# Designing a minibinder for a Thermodesulfobacteriota cytoplasmic protein

The target, a cytoplasmic protein from Thermodesulfobacteriota: MKKNRTAIFAFKGNPICFVHVLLNAIDLHEKKAEVKIILEGEATKLIAELRKSEHSLHVLYEKAKELNLIDAVCRACAMKMGVLEVAETEGFRIADDMKGHAGMAPYLAQGYEIITL

The starting minibinder: SFRDRLYDLVERMIEAALKKGLKDPDEVMLVLISLAFFLRELARSPNDPEPVARVKRAIRRFIRAVRETAPGEDPFIREEIRELEELLERLN

Structure prediction before any mutation:
């Protein structure tokens, strides 16, 4: 029986793109699929924006955190975007296994299908 | 719990959006998407009547405000509002 495992690597910092990451991750979770979100590139800066209670995506962001869907934040990308301390304060795992970046290889090794958004 | 926090979070989001003036159709769309998610969350289980009634009033106020703006003329925004109004009617 095939396990449905999806690792969503989010690169884009545009909230219009990121809302679909959140919606799909929550939907997959509700349908009993294994799903992880990995924050990379400009998407890492969204944690500083979305943690604000007045942000339009805050409710969805908090749901994803409640369900533990955000698996890692890329260290190098978070440093570049000035949000590493925010990521640590939020309690996210900071990934740096690929020369300071969050690599896809550990997820592939665990049978995850990689989707980039 | 996440559900107990939802009522306050939704009202804060609405108030912030109204304060900004509803000029950006992307921001209006994000708020509408988040409100639909919230209403679907409430529909999953029994609700506390008073907080639900209060937040439904806030959402209806937001919808009226959007309709008075240029983004409110956008066909995608109008469709999202129609779906949101259906969710409001079925809640409770």
């Amino acid at each position: 029986m095939k396990k449905n495992r999806t690792a969503i690597f989010a690169f884009k910092g545009n909230p219009i793109c990121f809302v679909h990451v959140l919606l799909n991750a929550i939907d997959l979770h509700e349908k009993k699929a294994e799903v992880k979100i990995i924050l990379e590139g400009e998407a890492t800066k969204l944690i500083a924006e979305l943690r604000k209670s007045e942000h339009s995506l805050h409710v969805l962001y908090e749901k994803a955190k409640e369900l533990n869907l955000i698996d890692a934040v890329c260290r190098a990308c978070a440093m570049k975007m000035g949000v590493l301390e925010v990521a640590e304060t939020e309690g996210f795992r900071i990934a740096d296994d690929m020369k300071g970046h969050a690599g896809m290889a550990p997820y592939l090794a665990q049978g995850y299908e990689i989707i980039t958004l | 719990s996440f559900r107990d926090r939802l009522y306050d979070l939704v009202e804060r989001m609405i108030e912030a959006a109204l304060k900004k003036g509803l000029k950006d159709p992307d921001e209006v769309m994000l708020v509408l998407i988040s409100l639909a998610f919230f209403l679907r969350e409430l529909a999953r289980s029994p609700n506390d009547p008073e907080p639900v009634a209060r937040v439904k009033r806030a959402i209806r106020r937001f919808i009226r405000a959007v309709r008075e703006t240029a983004p409110g003329e956008d066909p995608f925004i109008r469709e999202e509002i129609r779906e949101l109004e259906e969710l409001l009617e079925r809640l409770n």

All structures and binding outcomes here are computed predictions, not measurements.

## Along helices 1 and 2

Would the binder mutations Leu30→Ala + Glu41→Gln improve or worsen binding compared with the starting design, our current lead?

Result: Binding is predicted to worsen. On helix 2, Leu30 nestles against the target's Pro15, Ile16, Val19 and Leu57, and the shorter alanine no longer reaches Ile16. Neutral Gln41 escapes the like charge of target Glu30 but gives up a salt bridge to target Lys63. The binder also shifts, separating its Arg5 from target Glu62.

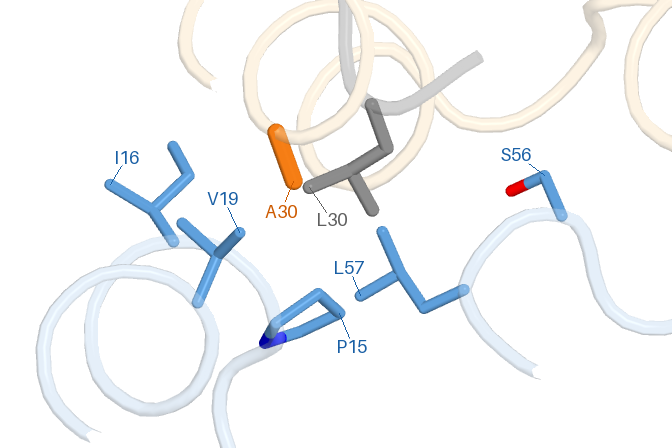
Leu30→Ala beside target Pro15, Ile16, Val19 and Leu57, with the old side chain gray, the new one orange and target residues blue. These views use one predicted model apiece and draw its polar contacts as dashes; some don't hold up in repeat predictions, and the text doesn't count them.

Does Leu9→Ile + Arg12→Glu + Ser34→Ala increase binding, decrease it or leave it unchanged?

Result: Predicted binding decreases sharply. In the lead, Leu9 rests on target His58, Arg12 hydrogen-bonds to target Ser53, and Ser34 to the backbone of target Ser56. The variant cannot be placed reliably, though losing Ser34's hydroxyl and reversing Arg12's charge could both hurt.

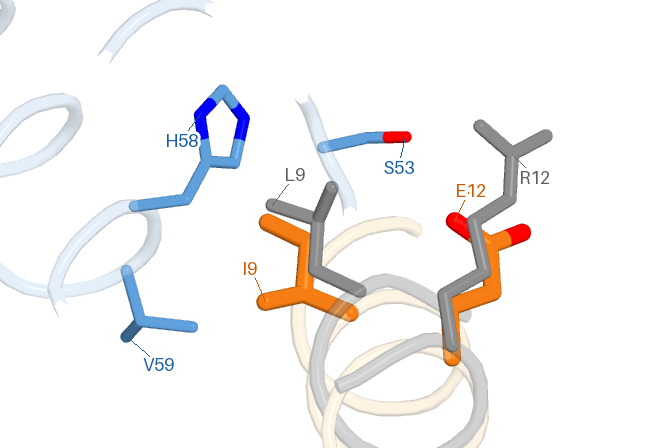
Leu9→Ile and Arg12→Glu, overlaid on the earlier pose near target Ser53, His58 and Val59.

Does the Leu30→Arg + Phe37→Tyr variant hold the target more tightly?

Result: Seemingly not; its predicted grip is far looser, with no convincing binding arrangement. Phe37 normally lies against the target's Ile26, Val59, Leu60 and Lys63. Both mutations bring polar groups to largely greasy surfaces, and arginine's charge is plausibly the harder to accommodate.

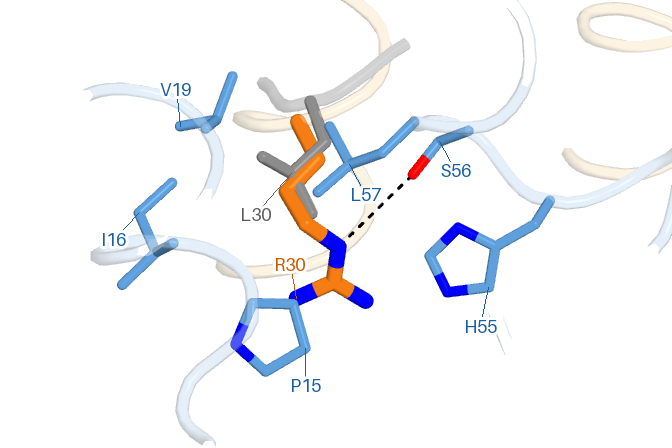
Leu30→Arg near target Pro15, Ile16, Val19 and Leu57.

Would Ile33→Val + Arg44→Glu bind better or worse than the current lead?

Result: Worse, by prediction. Ile33 leans on target Leu23, whereas the smaller valine only grazes it and Val19. Arg44's salt bridge to target Glu30 becomes a pairing of two negative charges, a likely source of repulsion.

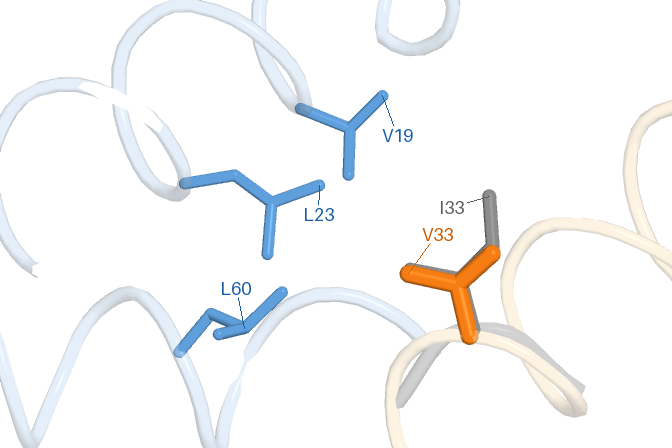
Ile33→Val beside target Val19, Leu23 and Leu60.

Could Ala16→Leu + Glu41→Ile give the target a stronger partner?

Result: No, a much weaker one is expected, and its placement is uncertain. The binder's Ala16 sits against target Glu54, where leucine may be too bulky, and isoleucine cannot reproduce Glu41's salt bridge to target Lys63.

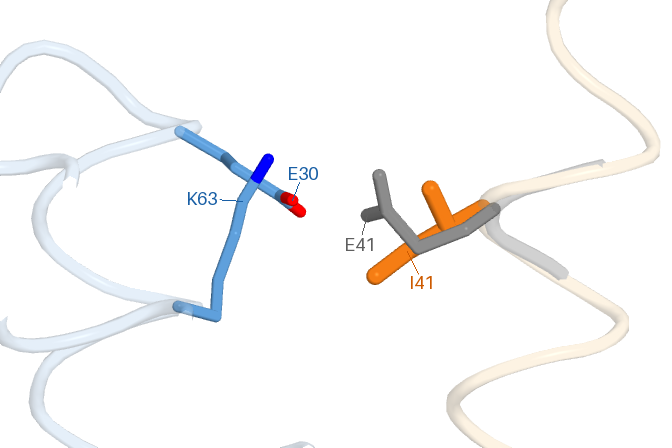
Glu41→Ile, overlaid on the earlier pose near target Glu30 and Lys63.

Does Val10→Ile gain or lose affinity for the target?

Result: It loses predicted affinity. Val10 on helix 1 just brushes target Val59, while isoleucine makes no lasting contact. The binder's Leu6 and Phe37 leave Val59 as its Leu9 and Phe38 move onto it, so one extra methyl group seems to unsettle the surrounding packing.

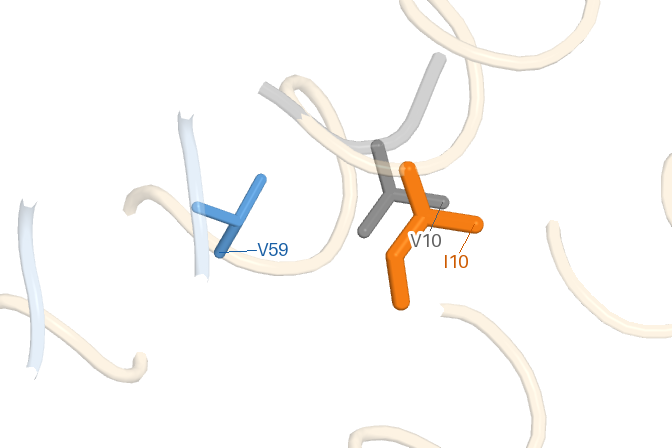
Val10→Ile near target Val59.

True or false: Arg12→His + Ile33→Phe + Phe37→Ser binds about as well as the current lead?

Result: False; predicted binding is far worse, with no dependable model of the complex. Serine lacks the ring that covered target Ile26 and Leu60, phenylalanine may crowd target Leu23, and histidine may fall short of target Ser53. Their effects cannot be separated.

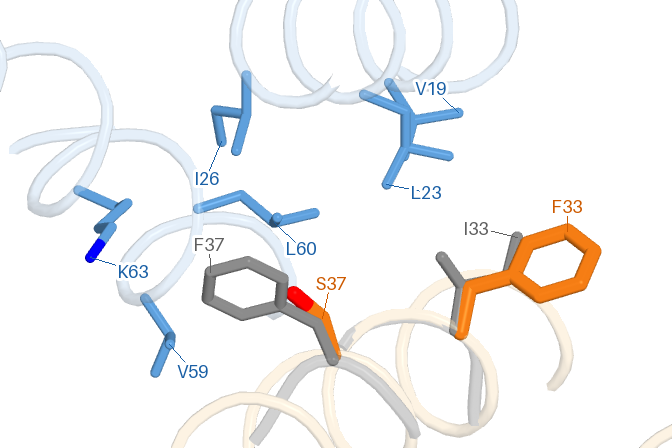
Phe37→Ser and Ile33→Phe, overlaid on the earlier pose near target Leu23, Ile26, Val59 and Leu60.

## The hydrophobic face of helix 2

Is binding increased, decreased or unchanged by Leu30→Ala + Phe37→Arg + Glu41→Phe?

Result: Greatly decreased in the prediction, which finds no reliable fit. The mutations shrink the side chain facing target Ile16, bring a charge toward target Leu60 and remove the acid paired with target Lys63, all plausible costs.

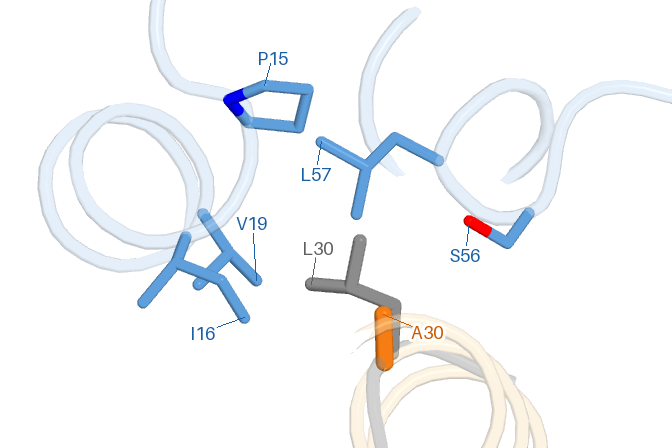
Leu30→Ala, overlaid on the earlier pose near target Pro15, Ile16, Val19 and Leu57.

Does Leu30→Phe + Phe37→Tyr tighten the binder's hold?

Result: Seemingly not; the modelled hold weakens greatly. Phe30 touches the same target residues as leucine, although a rigid ring may fit them less well. Tyr37 keeps target Leu60 and picks up Leu23, but loses Ile26, Val59 and Lys63.

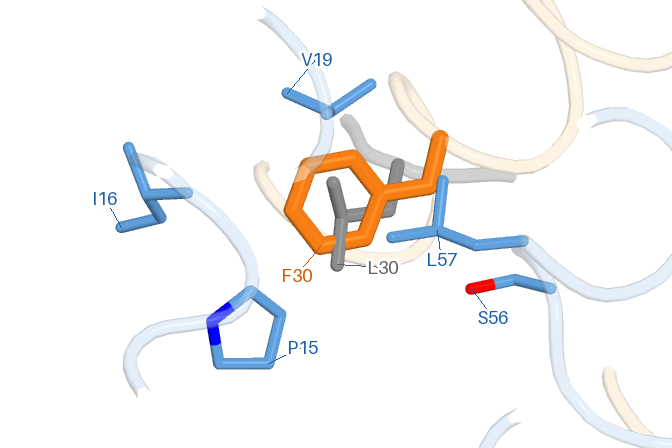
Leu30→Phe against target Pro15, Ile16, Val19 and Leu57.

## Helix 1 and its neighbors on helix 2

Would Phe2→Tyr + Leu9→Asn bind better or worse than the current lead?

Result: Better, by prediction, and it becomes the current lead. Tyr2 preserves the ring's contacts with target Glu62, Lys63 and Glu66. Asn9 still rests on target His58 and adds a hydrogen bond that leucine cannot make. Meanwhile, binder Arg12 swaps its bond to target Ser53 for contact with Glu54. This polar surface may suit both new residues, but neither is tested alone.

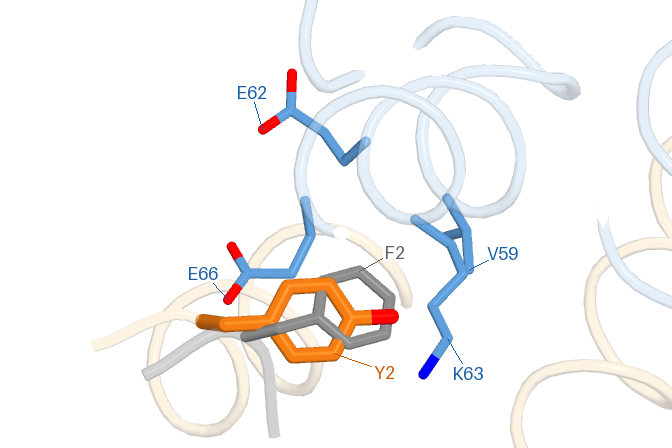
Phe2→Tyr beside target Val59, Glu62, Lys63 and Glu66.

Does Arg12→Lys + Met29→Trp + Phe38→Gly give the target a stronger partner?

Result: Yes, a stronger one is predicted, and it takes over as the current lead. Lys12 lies against target Ser53 instead of Glu54. Met29 had no stable contact, but the larger tryptophan reaches target Ile16, plausibly burying more hydrophobic surface. Gly38 just skims target Val59, replacing a ring with no lasting contact, and binder Arg5 gains a salt bridge to target Glu66. The credit belongs to the set.

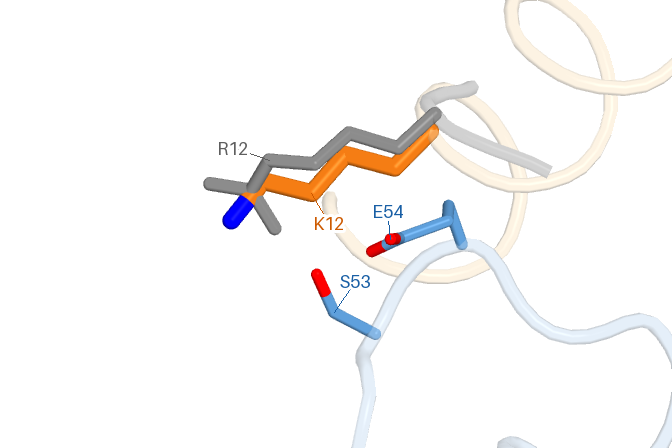
Arg12→Lys near target Ser53 and Glu54.

## Helix 2 and its contacts

Does Asp26→Glu + Val31→Phe + Phe37→His gain or lose affinity?

Result: It loses much of its predicted affinity. The binder's Glu26 still meets target Ile16, and Phe31 presses on target Ser56, which valine only brushed. His37 loses target Val59, and binder Arg5 lets go of target Glu66. Crowding at position 31 or a more polar ring at 37 could be responsible.

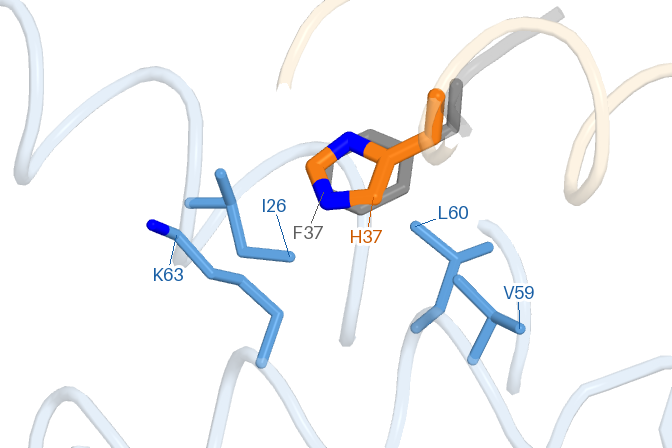
Phe37→His beside target Ile26, Val59, Leu60 and Lys63.

True or false: Phe37→Tyr alone binds about as well as the current lead?

Result: True, about equally in the prediction, so Phe37 stays. Tyrosine keeps target Leu60 and Lys63 but loses Ile26 and Val59, while binder Tyr2 gains a hydrogen bond to Val59's backbone. This tolerance points toward position 30 in the earlier pairings with Tyr37, though the lead has since changed.

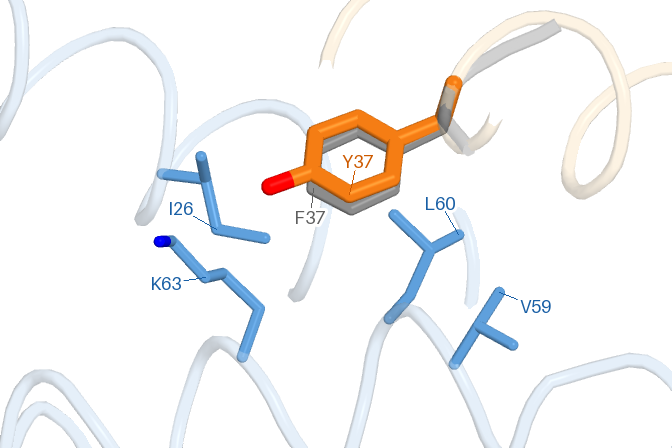
Phe37→Tyr beside target Ile26, Val59, Leu60 and Lys63.

Does Arg44→Lys increase binding, decrease it or leave it unchanged?

Result: Predicted binding increases, making this the current lead. Lysine keeps the positive charge and the salt bridge to target Glu30. Elsewhere, binder Tyr2 hydrogen-bonds to target Val59's backbone, and binder Arg5 loses its bridge to target Glu66. These contacts do not clearly explain the gain.

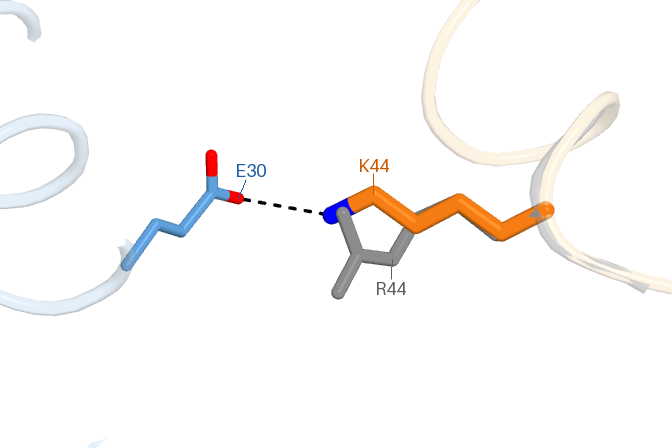
Arg44→Lys facing target Glu30.

## Side chains on helices 1, 2 and 4

Does Ala16→Ser + Ile33→Val hold the target more tightly?

Result: Seemingly not; the predicted grip stays similar, and neither mutation is kept. Ser16 is small and still rests on target Glu54, while Val33 again loosens the contact with target Leu23. This suggests that Arg44→Glu was the costlier half of valine's earlier trial.

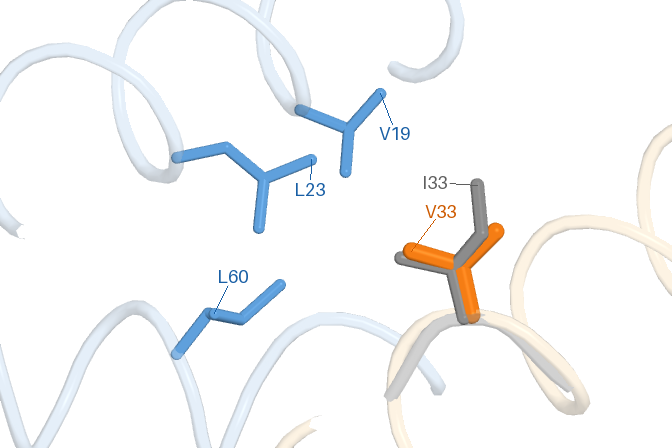
Ile33→Val near target Val19, Leu23 and Leu60.

Would Tyr2→Thr + Leu30→Arg + Val31→Ser bind better or worse than the current lead?

Result: Far worse, by prediction. Thr2 loses the ring's packing and the hydrogen bond to target Val59, only grazing Glu66. Arg30 keeps target Pro15 and Leu57 but misses Ile16 and Val19. Ser31, like valine, hardly meets target Ser56. A new hydrogen bond from binder Glu27 to Ser56 apparently cannot compensate.

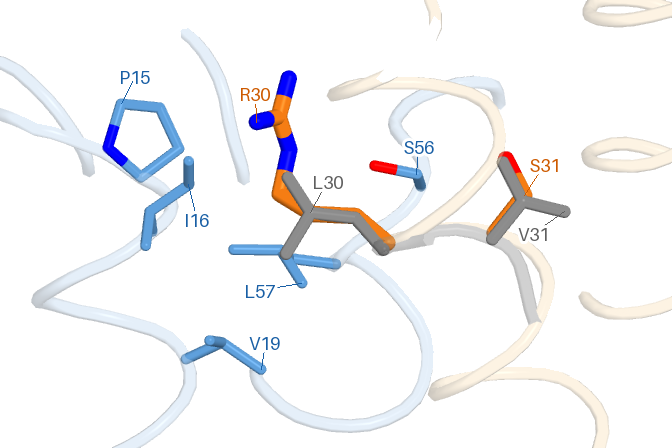
Leu30→Arg and Val31→Ser near target Pro15, Ile16, Val19, Ser56 and Leu57.

Does Arg78→Gln give the target a stronger partner?

Result: No, an equivalent one is predicted, and the lead stands. Neither side chain at this helix 4 position makes lasting contact with the target, which probably explains why the charge matters little.

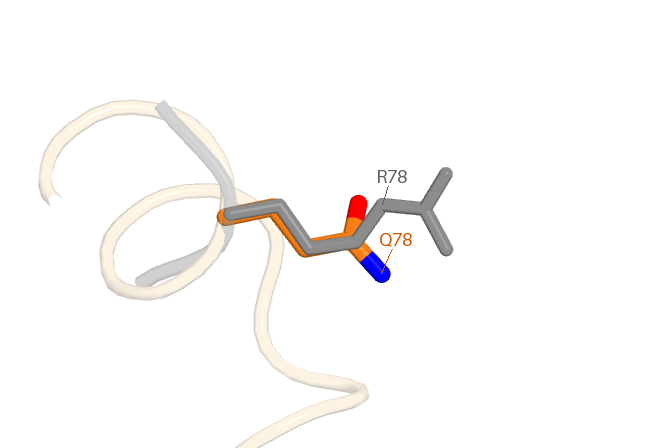
Arg78→Gln, with no target residue close enough to be drawn.

## What the target wants from a binder

The best design carries Phe2→Tyr + Leu9→Asn + Arg12→Lys + Met29→Trp + Phe38→Gly + Arg44→Lys and is predicted to bind far better than the start.

Its sequence: SYRDRLYDNVEKMIEAALKKGLKDPDEVWLVLISLAFGLRELAKSPNDPEPVARVKRAIRRFIRAVRETAPGEDPFIREEIRELEELLERLN

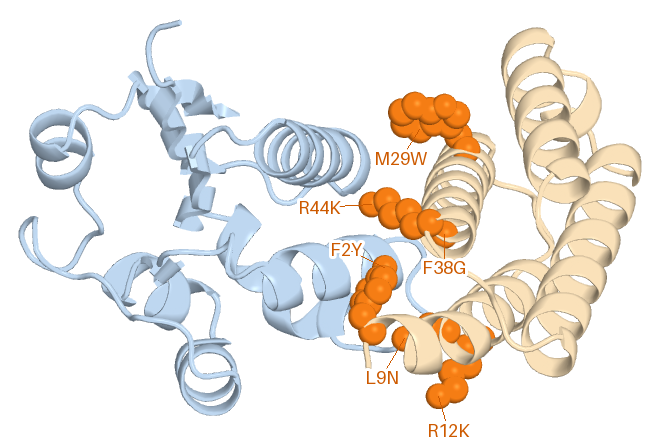
The final complex, with the target pale blue, the binder pale orange and the side chains that differ from the start as orange spheres.

On helix 2, the predictions favor a hydrophobic stripe: Trp29 on target Ile16, Leu30 on target Pro15, Ile16, Val19 and Leu57, isoleucine or valine at 33 near target Leu23, and phenylalanine or tyrosine at 37 over target Leu60. Polar partners accompany it, with Ser34 bonding to target Ser56's backbone, Glu41 pairing with target Lys63 and Lys44 with target Glu30.

On helix 1, they favor Tyr2 along target Glu62, Lys63 and Glu66, Arg5 bridging to Glu62, Leu6 on target Val59, Asn9 bonding to target His58, and a small residue at 16 beside target Glu54.

They disfavor isoleucine at binder position 10 and, judging only from combined mutations, replacing Leu30 or Glu41, removing the ring at 2, placing serine, histidine or arginine at 37, and putting an acid at 44 opposite target Glu30.